# Editing a nanobody against an archaeal AsnC/Lrp ligand-binding domain

Target sequence: MTVAYVLAKVEAGKDEEVLKEVKKISGVQYAVPTYGMFDLHVEASFDTMDELDQFVFEKIRRIHGIRETVTLVAFRGI

Starting nanobody sequence: QVQLVESGGGLAQAGGSLRLSCAASGRIDDTYVMAWFRQPPGKEREFVAAGIWIVGITYYADSVKGRFTISRDNAKNTVYLQMNSLKPEDTAVYYCAAVEIEHEVRLEEADYWGQGTQVTVSS

In silico complex, binder last:
């Protein structure tokens, strides 16, 4: 199982809309606002690396209002 | 060039506590993710905790949430792992790791690793 921790910068005025769209994505465990350089923190988990890659490179980045992301990928034990 | 050195390992009783330290010999600033991993006997190395200090966010593996705390000193030269409510299954070699923040950071592929410190928890 793999986990993605995503930090995102969100366009001004789009925070609530982006949060709603992120929560619809399969695999998302939670999404919350953050302070500082980033506006949103997302945790998502997947059974395969291919699913994680689709989340990171296609699904999350396609949400209108997301400007920039930093993603930490971790493999949980078996 | 950065070298990481772990310390603070040893023997503990179940329910006890240990504090691990990771000292950096070079400059590690807020643009690095600092993480702890562990390798239990006969098992693959597994993620324990990570800190992203530029945003003040920490992450924990489910198995250690509520028991372990990752932190850093103000000088940014030392990262700690406070381990409370220790269990025999926490027995492992613990490794400190550092990776520069990018758009995607694979923690298991960190740029710098320490040599490890042994933690043994008896029942």
């Amino acid at each position: 199982m793999t986990v993605a921790y995503v930090l995102a910068k969100v366009e001004a005025g789009k925070d609530e809309e982006v949060l709603k769209e992120v929560k619809k994505i399969s695999g998302v465990q939670y999404a919350v606002p953050t302070y500082g350089m980033f506006d949103l923190h997302v945790e998502a988990s997947f059974d395969t690396m291919d699913e994680l890659d689709q989340f990171v490179f296609e699904k999350i980045r396609r949400i209108h209002g997301i400007r920039e992301t930093v993603t930490l990928v971790a493999f949980r034990g078996i | 060039q950065v070298q990481l050195v772990e310390s603070g390992g040893g023997l503990a009783q179940a329910g006890g506590s240990l504090r691990l330290s990771c000292a950096a010999s070079g400059r590690i600033d807020d643009t690095y993710v600092m993480a702890w991993f562990r390798q239990p006997p006969g098992k693959e190395r597994e993620f324990v905790a990570a800190g992203i200090w530029i945003v003040g966010i920490t992450y924990y593996a489910d198995s250690v949430k509520g028991r372990f705390t990752i932190s850093r000193d103000n000088a940014k030269n030392t990262v700690y792992l406070q381990m409370n409510s220790l269990k025999p299954e926490d027995t492992a070699v613990y490794y400190c790791a550092a990776v520069e923040i990018e758009h995607e950071v694979r923690l298991e592929e960190a740029d710098y690793w320490g040599q490890g410190t042994q933690v043994t928890v008896s029942s």

The target was an AsnC/Lrp ligand-binding domain-containing transcription regulator from unclassified Candidatus Bathyarchaeota, possibly a single domain of that protein. The site comprised strand residues including Tyr5, Leu7, His41, Glu43 and Thr69 to Gly77, loop residues Met37 and Phe38, and helical residues Met49, Asp53, Val56 and Phe57.

All structures and binding changes described here were computed, and none was observed experimentally. Numbering is sequential along each chain, without an antibody scheme. Each candidate was built on the incumbent, the best design so far, and compared with it. The first incumbent was the starting nanobody, which could not be placed reliably on the target.

## 1. I57L and E104A

With I57L and E104A, the predicted affinity fell. The edits rearranged a hydrophobic side chain in CDR2 and removed a negative charge from CDR3. The candidate had no reliable placement either, so no contacts could explain the decline.

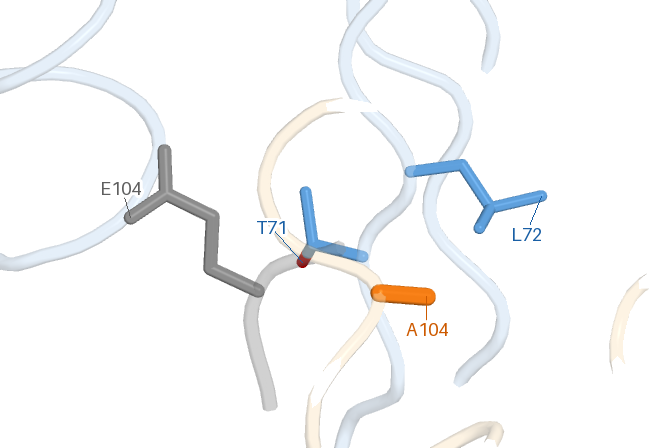
E104A near target Thr71 and Leu72, with the old binder laid onto the new pose (old side chain gray, new orange, target residues blue). Here and below, any dashes link polar atoms that lie close in one sampled model; the discussion ignores those that don't recur across predictions.

## 2. V105R, R106K and L107R

V105R, R106K and L107R were predicted to reduce affinity relative to the incumbent. They turned a largely hydrophobic stretch of CDR3 into a run of long, positive side chains. The binding mode remained uncertain, and so did the cause.

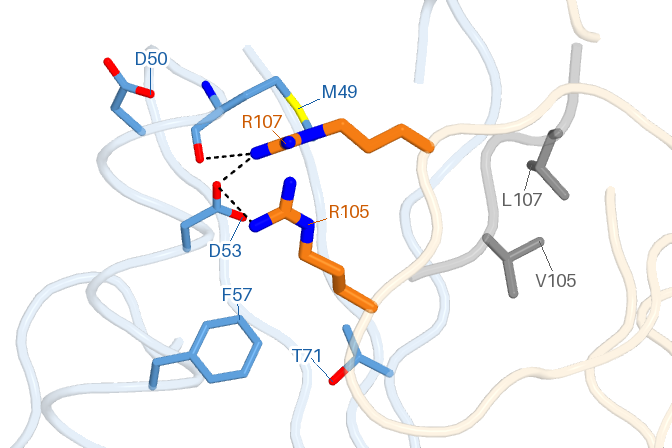
V105R and L107R near target Met49, Asp53 and Phe57, with the old binder laid onto the new pose.

## 3. I54D, H103L and L107V

I54D, H103L and L107V gave a worse predicted binder. CDR2 gained an acid, while CDR3 traded a polar ring for leucine and had another side chain shortened. No dependable interface emerged to show which change mattered.

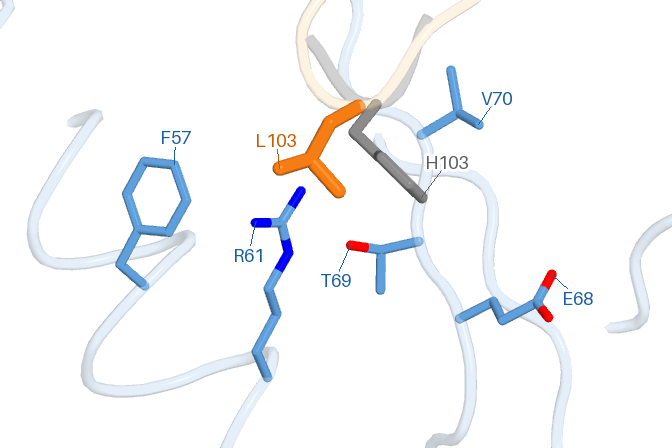
H103L near target Phe57, Thr69 and Val70.

## 4. I52T and Y59D

Due to I52T and Y59D, the modelled interaction was undermined. Both put smaller, more polar residues in CDR2. Losing nonpolar surface may have hurt, although no trustworthy structure was available to check this.

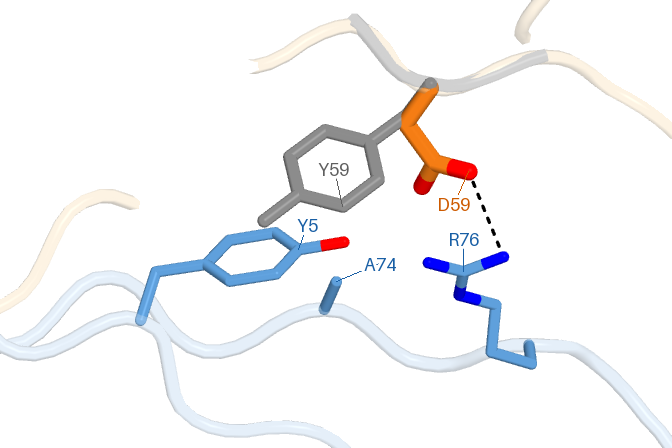
Y59D near target Tyr5, Ala74 and Arg76, with the old binder laid onto the new pose.

## 5. V33A and V105L

The V33A and V105L variant was predicted to bind worse. One hydrophobic side chain shrank in CDR1 and another grew in CDR3. The complex stayed unresolved, leaving the result unexplained.

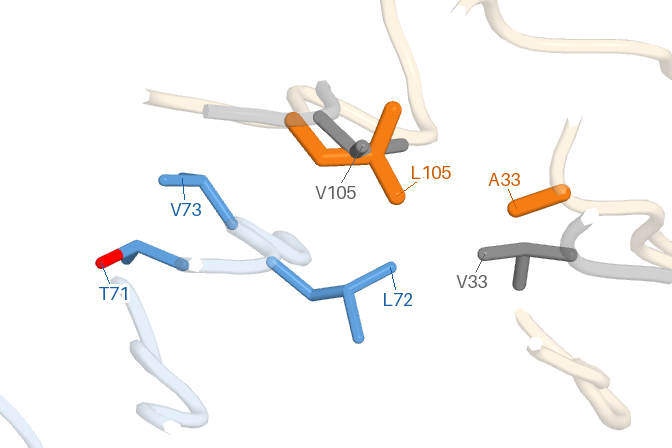
V105L and V33A, shown with target Thr71, Leu72 and Val73.

## 6. I52L and Y59S

With I52L and Y59S, the computed affinity dropped. The first edit was conservative, whereas the second stripped an aromatic ring from CDR2. As with Y59D, ring loss was a possible cause, but there were no reliable contacts to support it.

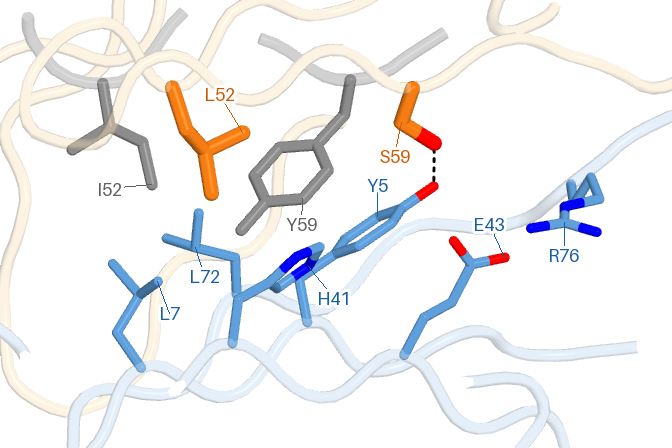
Y59S and I52L near target Tyr5, Leu7, His41 and Leu72.

## 7. V55F and Y59F

V55F and Y59F were predicted to enhance affinity, and this candidate replaced the starting design as incumbent. A well-defined complex now appeared. In CDR2, Phe55 rested against target Met37 and Phe38, while Phe59 lay against target Tyr5, Leu7, His41 and Leu72. CDR3 ran alongside the target strand bearing Thr71 and Val73.

Broad nonpolar rings suit such methionine, leucine and aromatic neighbors, and Phe55 plausibly reached surface that valine could not. The two contributions were not separated.

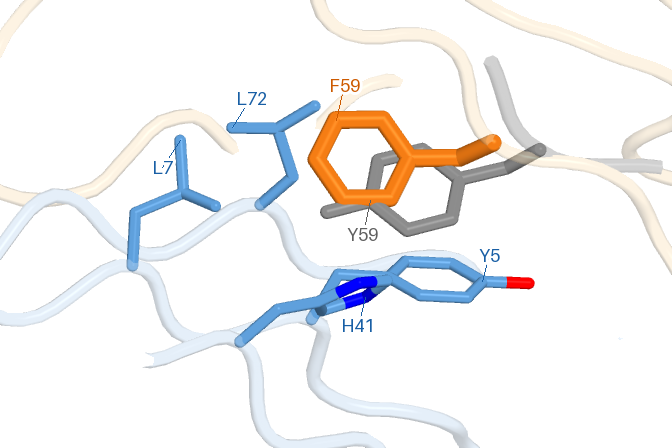
Y59F among target Tyr5, Leu7, His41 and Leu72.

## 8. F59T and V105D

F59T and V105D yielded a weaker predicted binder, which no longer docked convincingly. Threonine was probably too small to cover the patch beneath binder Phe59. Binder Val105 had formed backbone hydrogen bonds with target Thr71 and Val73, and aspartate, which favors strands much less than valine, may have disturbed that pairing.

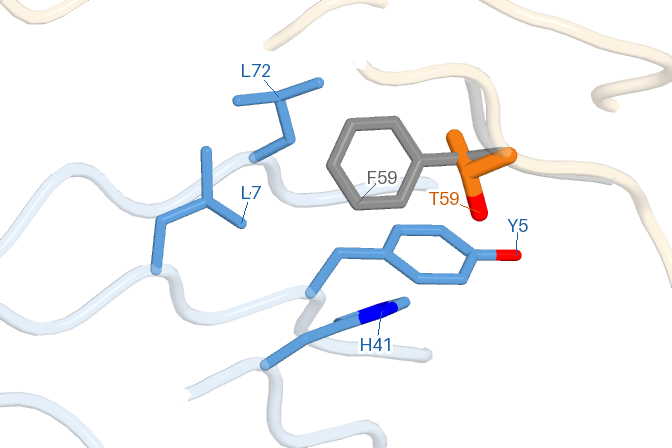
F59T near target Tyr5, Leu7, His41 and Leu72, with the variant laid onto the earlier design's pose.

## 9. V105L and L107I

Due to V105L and L107I, the predicted interaction was severely undermined, and the placement became uncertain. Binder Leu107 had touched target Leu72 and bonded through its backbone to target Val73, extending the pairing at Val105. Both edits preserved hydrophobicity but moved a branch point, suggesting that shape mattered along this strand.

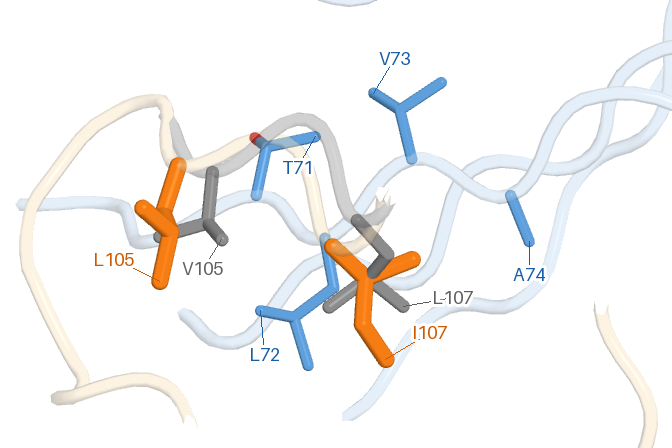
V105L and L107I beside target Thr71 to Ala74.

## 10. F55I and V105L

The F55I and V105L variant was predicted to bind far worse and had no dependable binding mode. It lacked the ring that had met target Met37 and Phe38, and again altered the strand-pairing valine. V105L was common to this large loss and the previous one, which cast suspicion on it without isolating it.

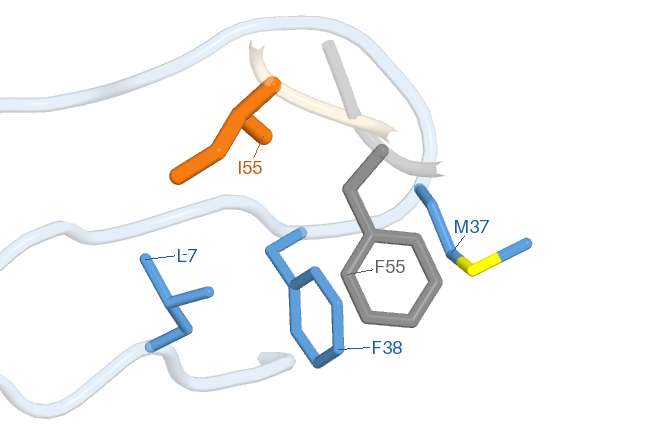
F55I near target Leu7, Met37 and Phe38.

## 11. F59Y and E108D

With F59Y and E108D, the predicted affinity declined, and the complex lost definition. Binder Glu108 had lain against target Ala74 and Phe75 and hydrogen-bonded to the Phe75 backbone. Aspartate kept the charge with less reach, while tyrosine returned a hydroxyl to a largely nonpolar patch. Either could have been responsible.

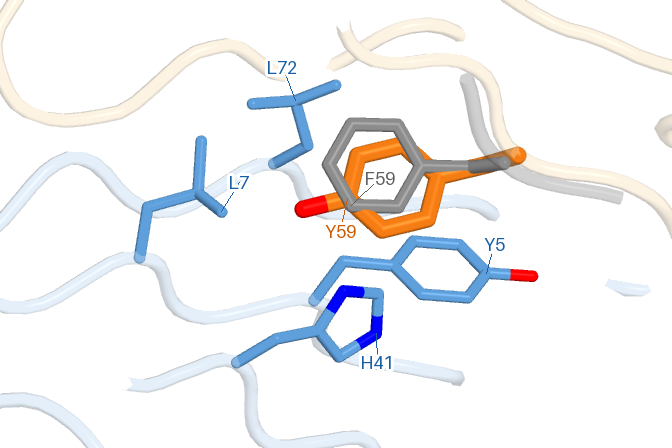
F59Y near target Tyr5, Leu7, His41 and Leu72.

## 12. I52L, F59Y and E104L

I52L, F59Y and E104L were predicted to enhance affinity greatly, and all were carried forward. Binder Glu104 had touched target Phe57 and Val73 while holding its negative charge close to target Asp53. Leu104 removed that repulsion and settled against target Phe57 and Thr71. Its nonpolar bulk may also have counted, since the earlier candidate with alanine here had not improved.

Binder Leu52 kept the contact with target Leu72. Tyr59 retained target Tyr5 and Leu72 but gave up Leu7 and His41, so tyrosine was at least tolerated. Elsewhere, framework Phe47 gained a backbone hydrogen bond with target Phe75, and binder Val105 gained contact with target Leu72. No single edit could be credited.

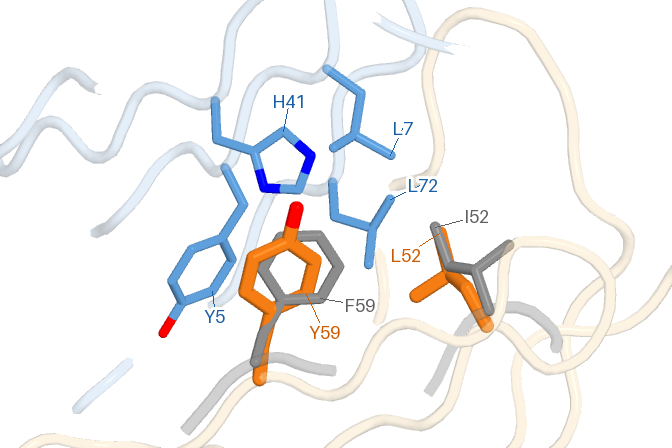
F59Y and I52L near target Tyr5, Leu7, His41 and Leu72.

## 13. V99S and E108N

V99S and E108N produced a much better predicted binder, which became the incumbent. CDR3 position 99 had no persistent target contact before or after, so any effect there was presumably indirect. Binder Asn108 lost contact with target Ala74 but still touched Phe75 and hydrogen-bonded to its backbone. A neutral amide may have suited this nonpolar setting better than glutamate or aspartate.

Framework Glu44 also reached target Phe75, and binder Leu104 and Arg106 met target Val73. The predicted gain came despite Arg106 losing its salt bridge with target Asp53.

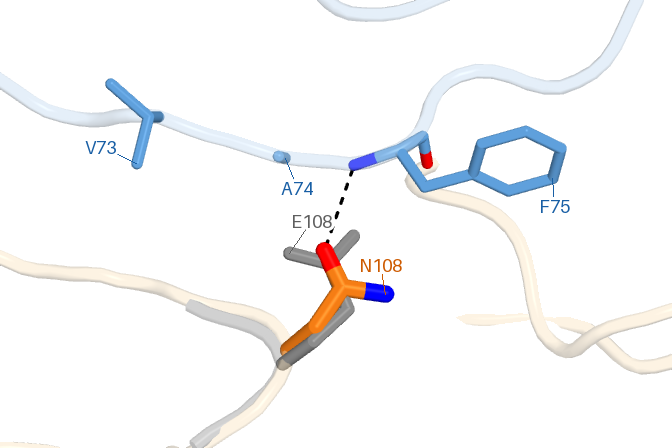
E108N beside target Val73, Ala74 and Phe75.

## 14. E102K and L107F

Due to E102K and L107F, the modelled interaction was greatly weakened. The charge reversal occurred at the periphery, where binder Glu102 had grazed target Val70 and Thr71 and lysine grazed only Val70. Binder Phe107 kept the backbone bond to target Val73 and the Leu72 contact, but lost Ala74.

Framework Glu46 also left target Gly77, and framework Tyr60 lost its backbone hydrogen bond to target Tyr5. The larger ring may have shifted the binder, although an effect of the charge was not excluded.

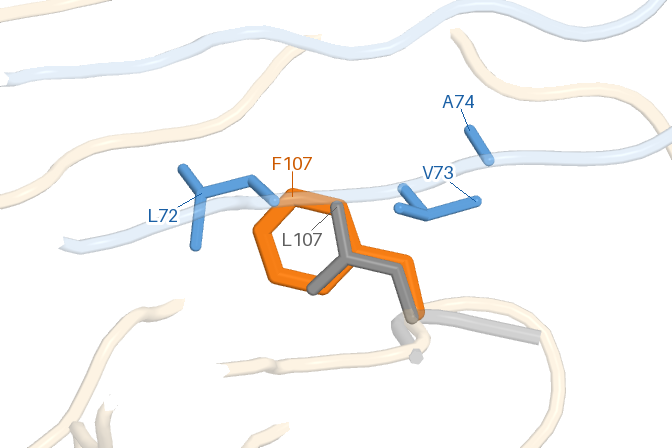
L107F beside target Leu72, Val73 and Ala74.

## 15. L52F, V105A and L107D

The L52F, V105A and L107D variant was expected to bind far worse and could not be reliably positioned. All three original residues had contacted target Leu72. Enlarging one, truncating another and charging the third probably disrupted this hydrophobic cluster and the adjoining strand pairing.

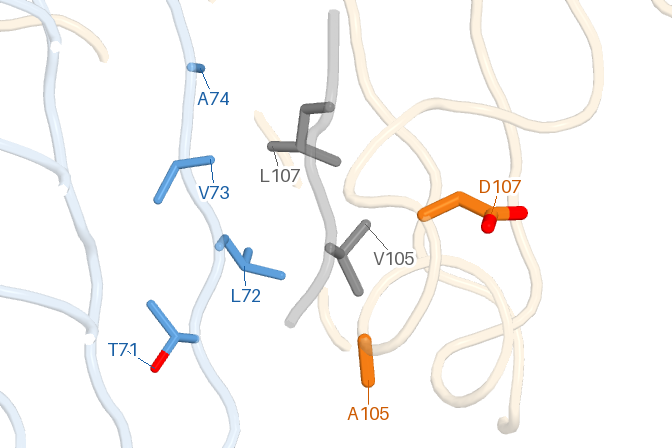
V105A and L107D beside target Thr71 to Ala74, with the variant laid onto the earlier design's pose.

## 16. I57T, V105A and N108Y

With I57T, V105A and N108Y, the predicted affinity fell sharply. In CDR2, Thr57 only brushed target Leu7, against which isoleucine had packed. Binder Ala105 kept its backbone bonds but lost target Leu72. Binder Tyr108 spread across target Met49, Val73, Ala74 and Phe75, but gave up the hydrogen bond to Phe75.

Binder Phe55 gained target Val70 and Arg106 regained its salt bridge, while framework Glu46 and Ala61 lost their contacts with target Phe75 to Gly77. The new contacts apparently did not offset the lost packing and hydrogen bond.

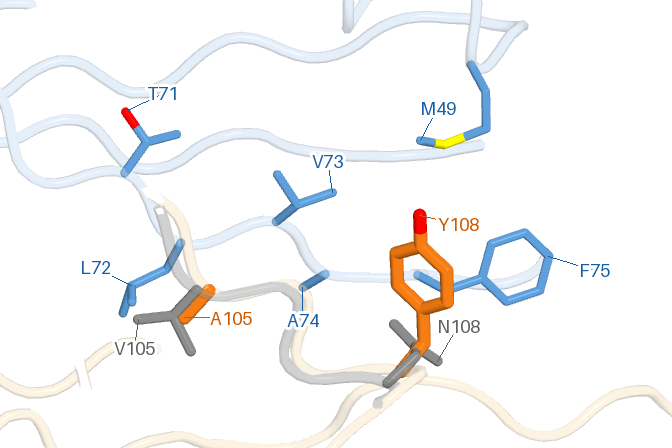
N108Y and V105A near target Met49 and Thr71 to Phe75.

## The final design and the target's preferences

Candidate 13 was the best overall and was predicted to bind far better than the start, with a well-defined interface. It carried I52L, V55F, V99S, E104L and E108N, with position 59 back at tyrosine.

Final sequence: QVQLVESGGGLAQAGGSLRLSCAASGRIDDTYVMAWFRQPPGKEREFVAAGLWIFGITYYADSVKGRFTISRDNAKNTVYLQMNSLKPEDTAVYYCAASEIEHLVRLNEADYWGQGTQVTVSS

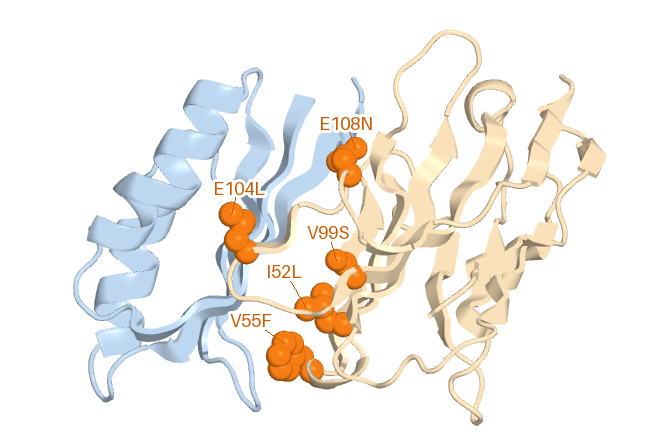
The final complex, with the target pale blue, the binder pale orange and side chains that differ from the start as orange spheres.

Because edits always came in groups, preferences at single positions remained inferences. The predictions favored a CDR3 paired with the target strand, with binder His103, Val105 and Leu107 making backbone bonds to target Thr71 and Val73. Binder Leu52, Val105 and Leu107 enclosed target Leu72, and every candidate that replaced either of the latter two fared worse. On either side, the predictions favored nonpolar Leu104 against target Phe57 and neutral Asn108 bonded to the target Phe75 backbone.

In CDR2, they favored phenylalanine at 55 for target Met37 and Phe38, isoleucine at 57 for target Leu7, and an aromatic ring at 59 for target Tyr5 and Leu72. The final Tyr59 also hydrogen-bonded to target His41. The framework completed the interface, with Phe47 bonded to the target Phe75 backbone and salt bridges from Asp62 to target Arg76 and Lys65 to target Glu43.

The predictions argued against small polar residues at binder position 59, an acid at 104 near target Asp53, charge or altered shape at 105 and 107, and added bulk at the expense of framework contacts.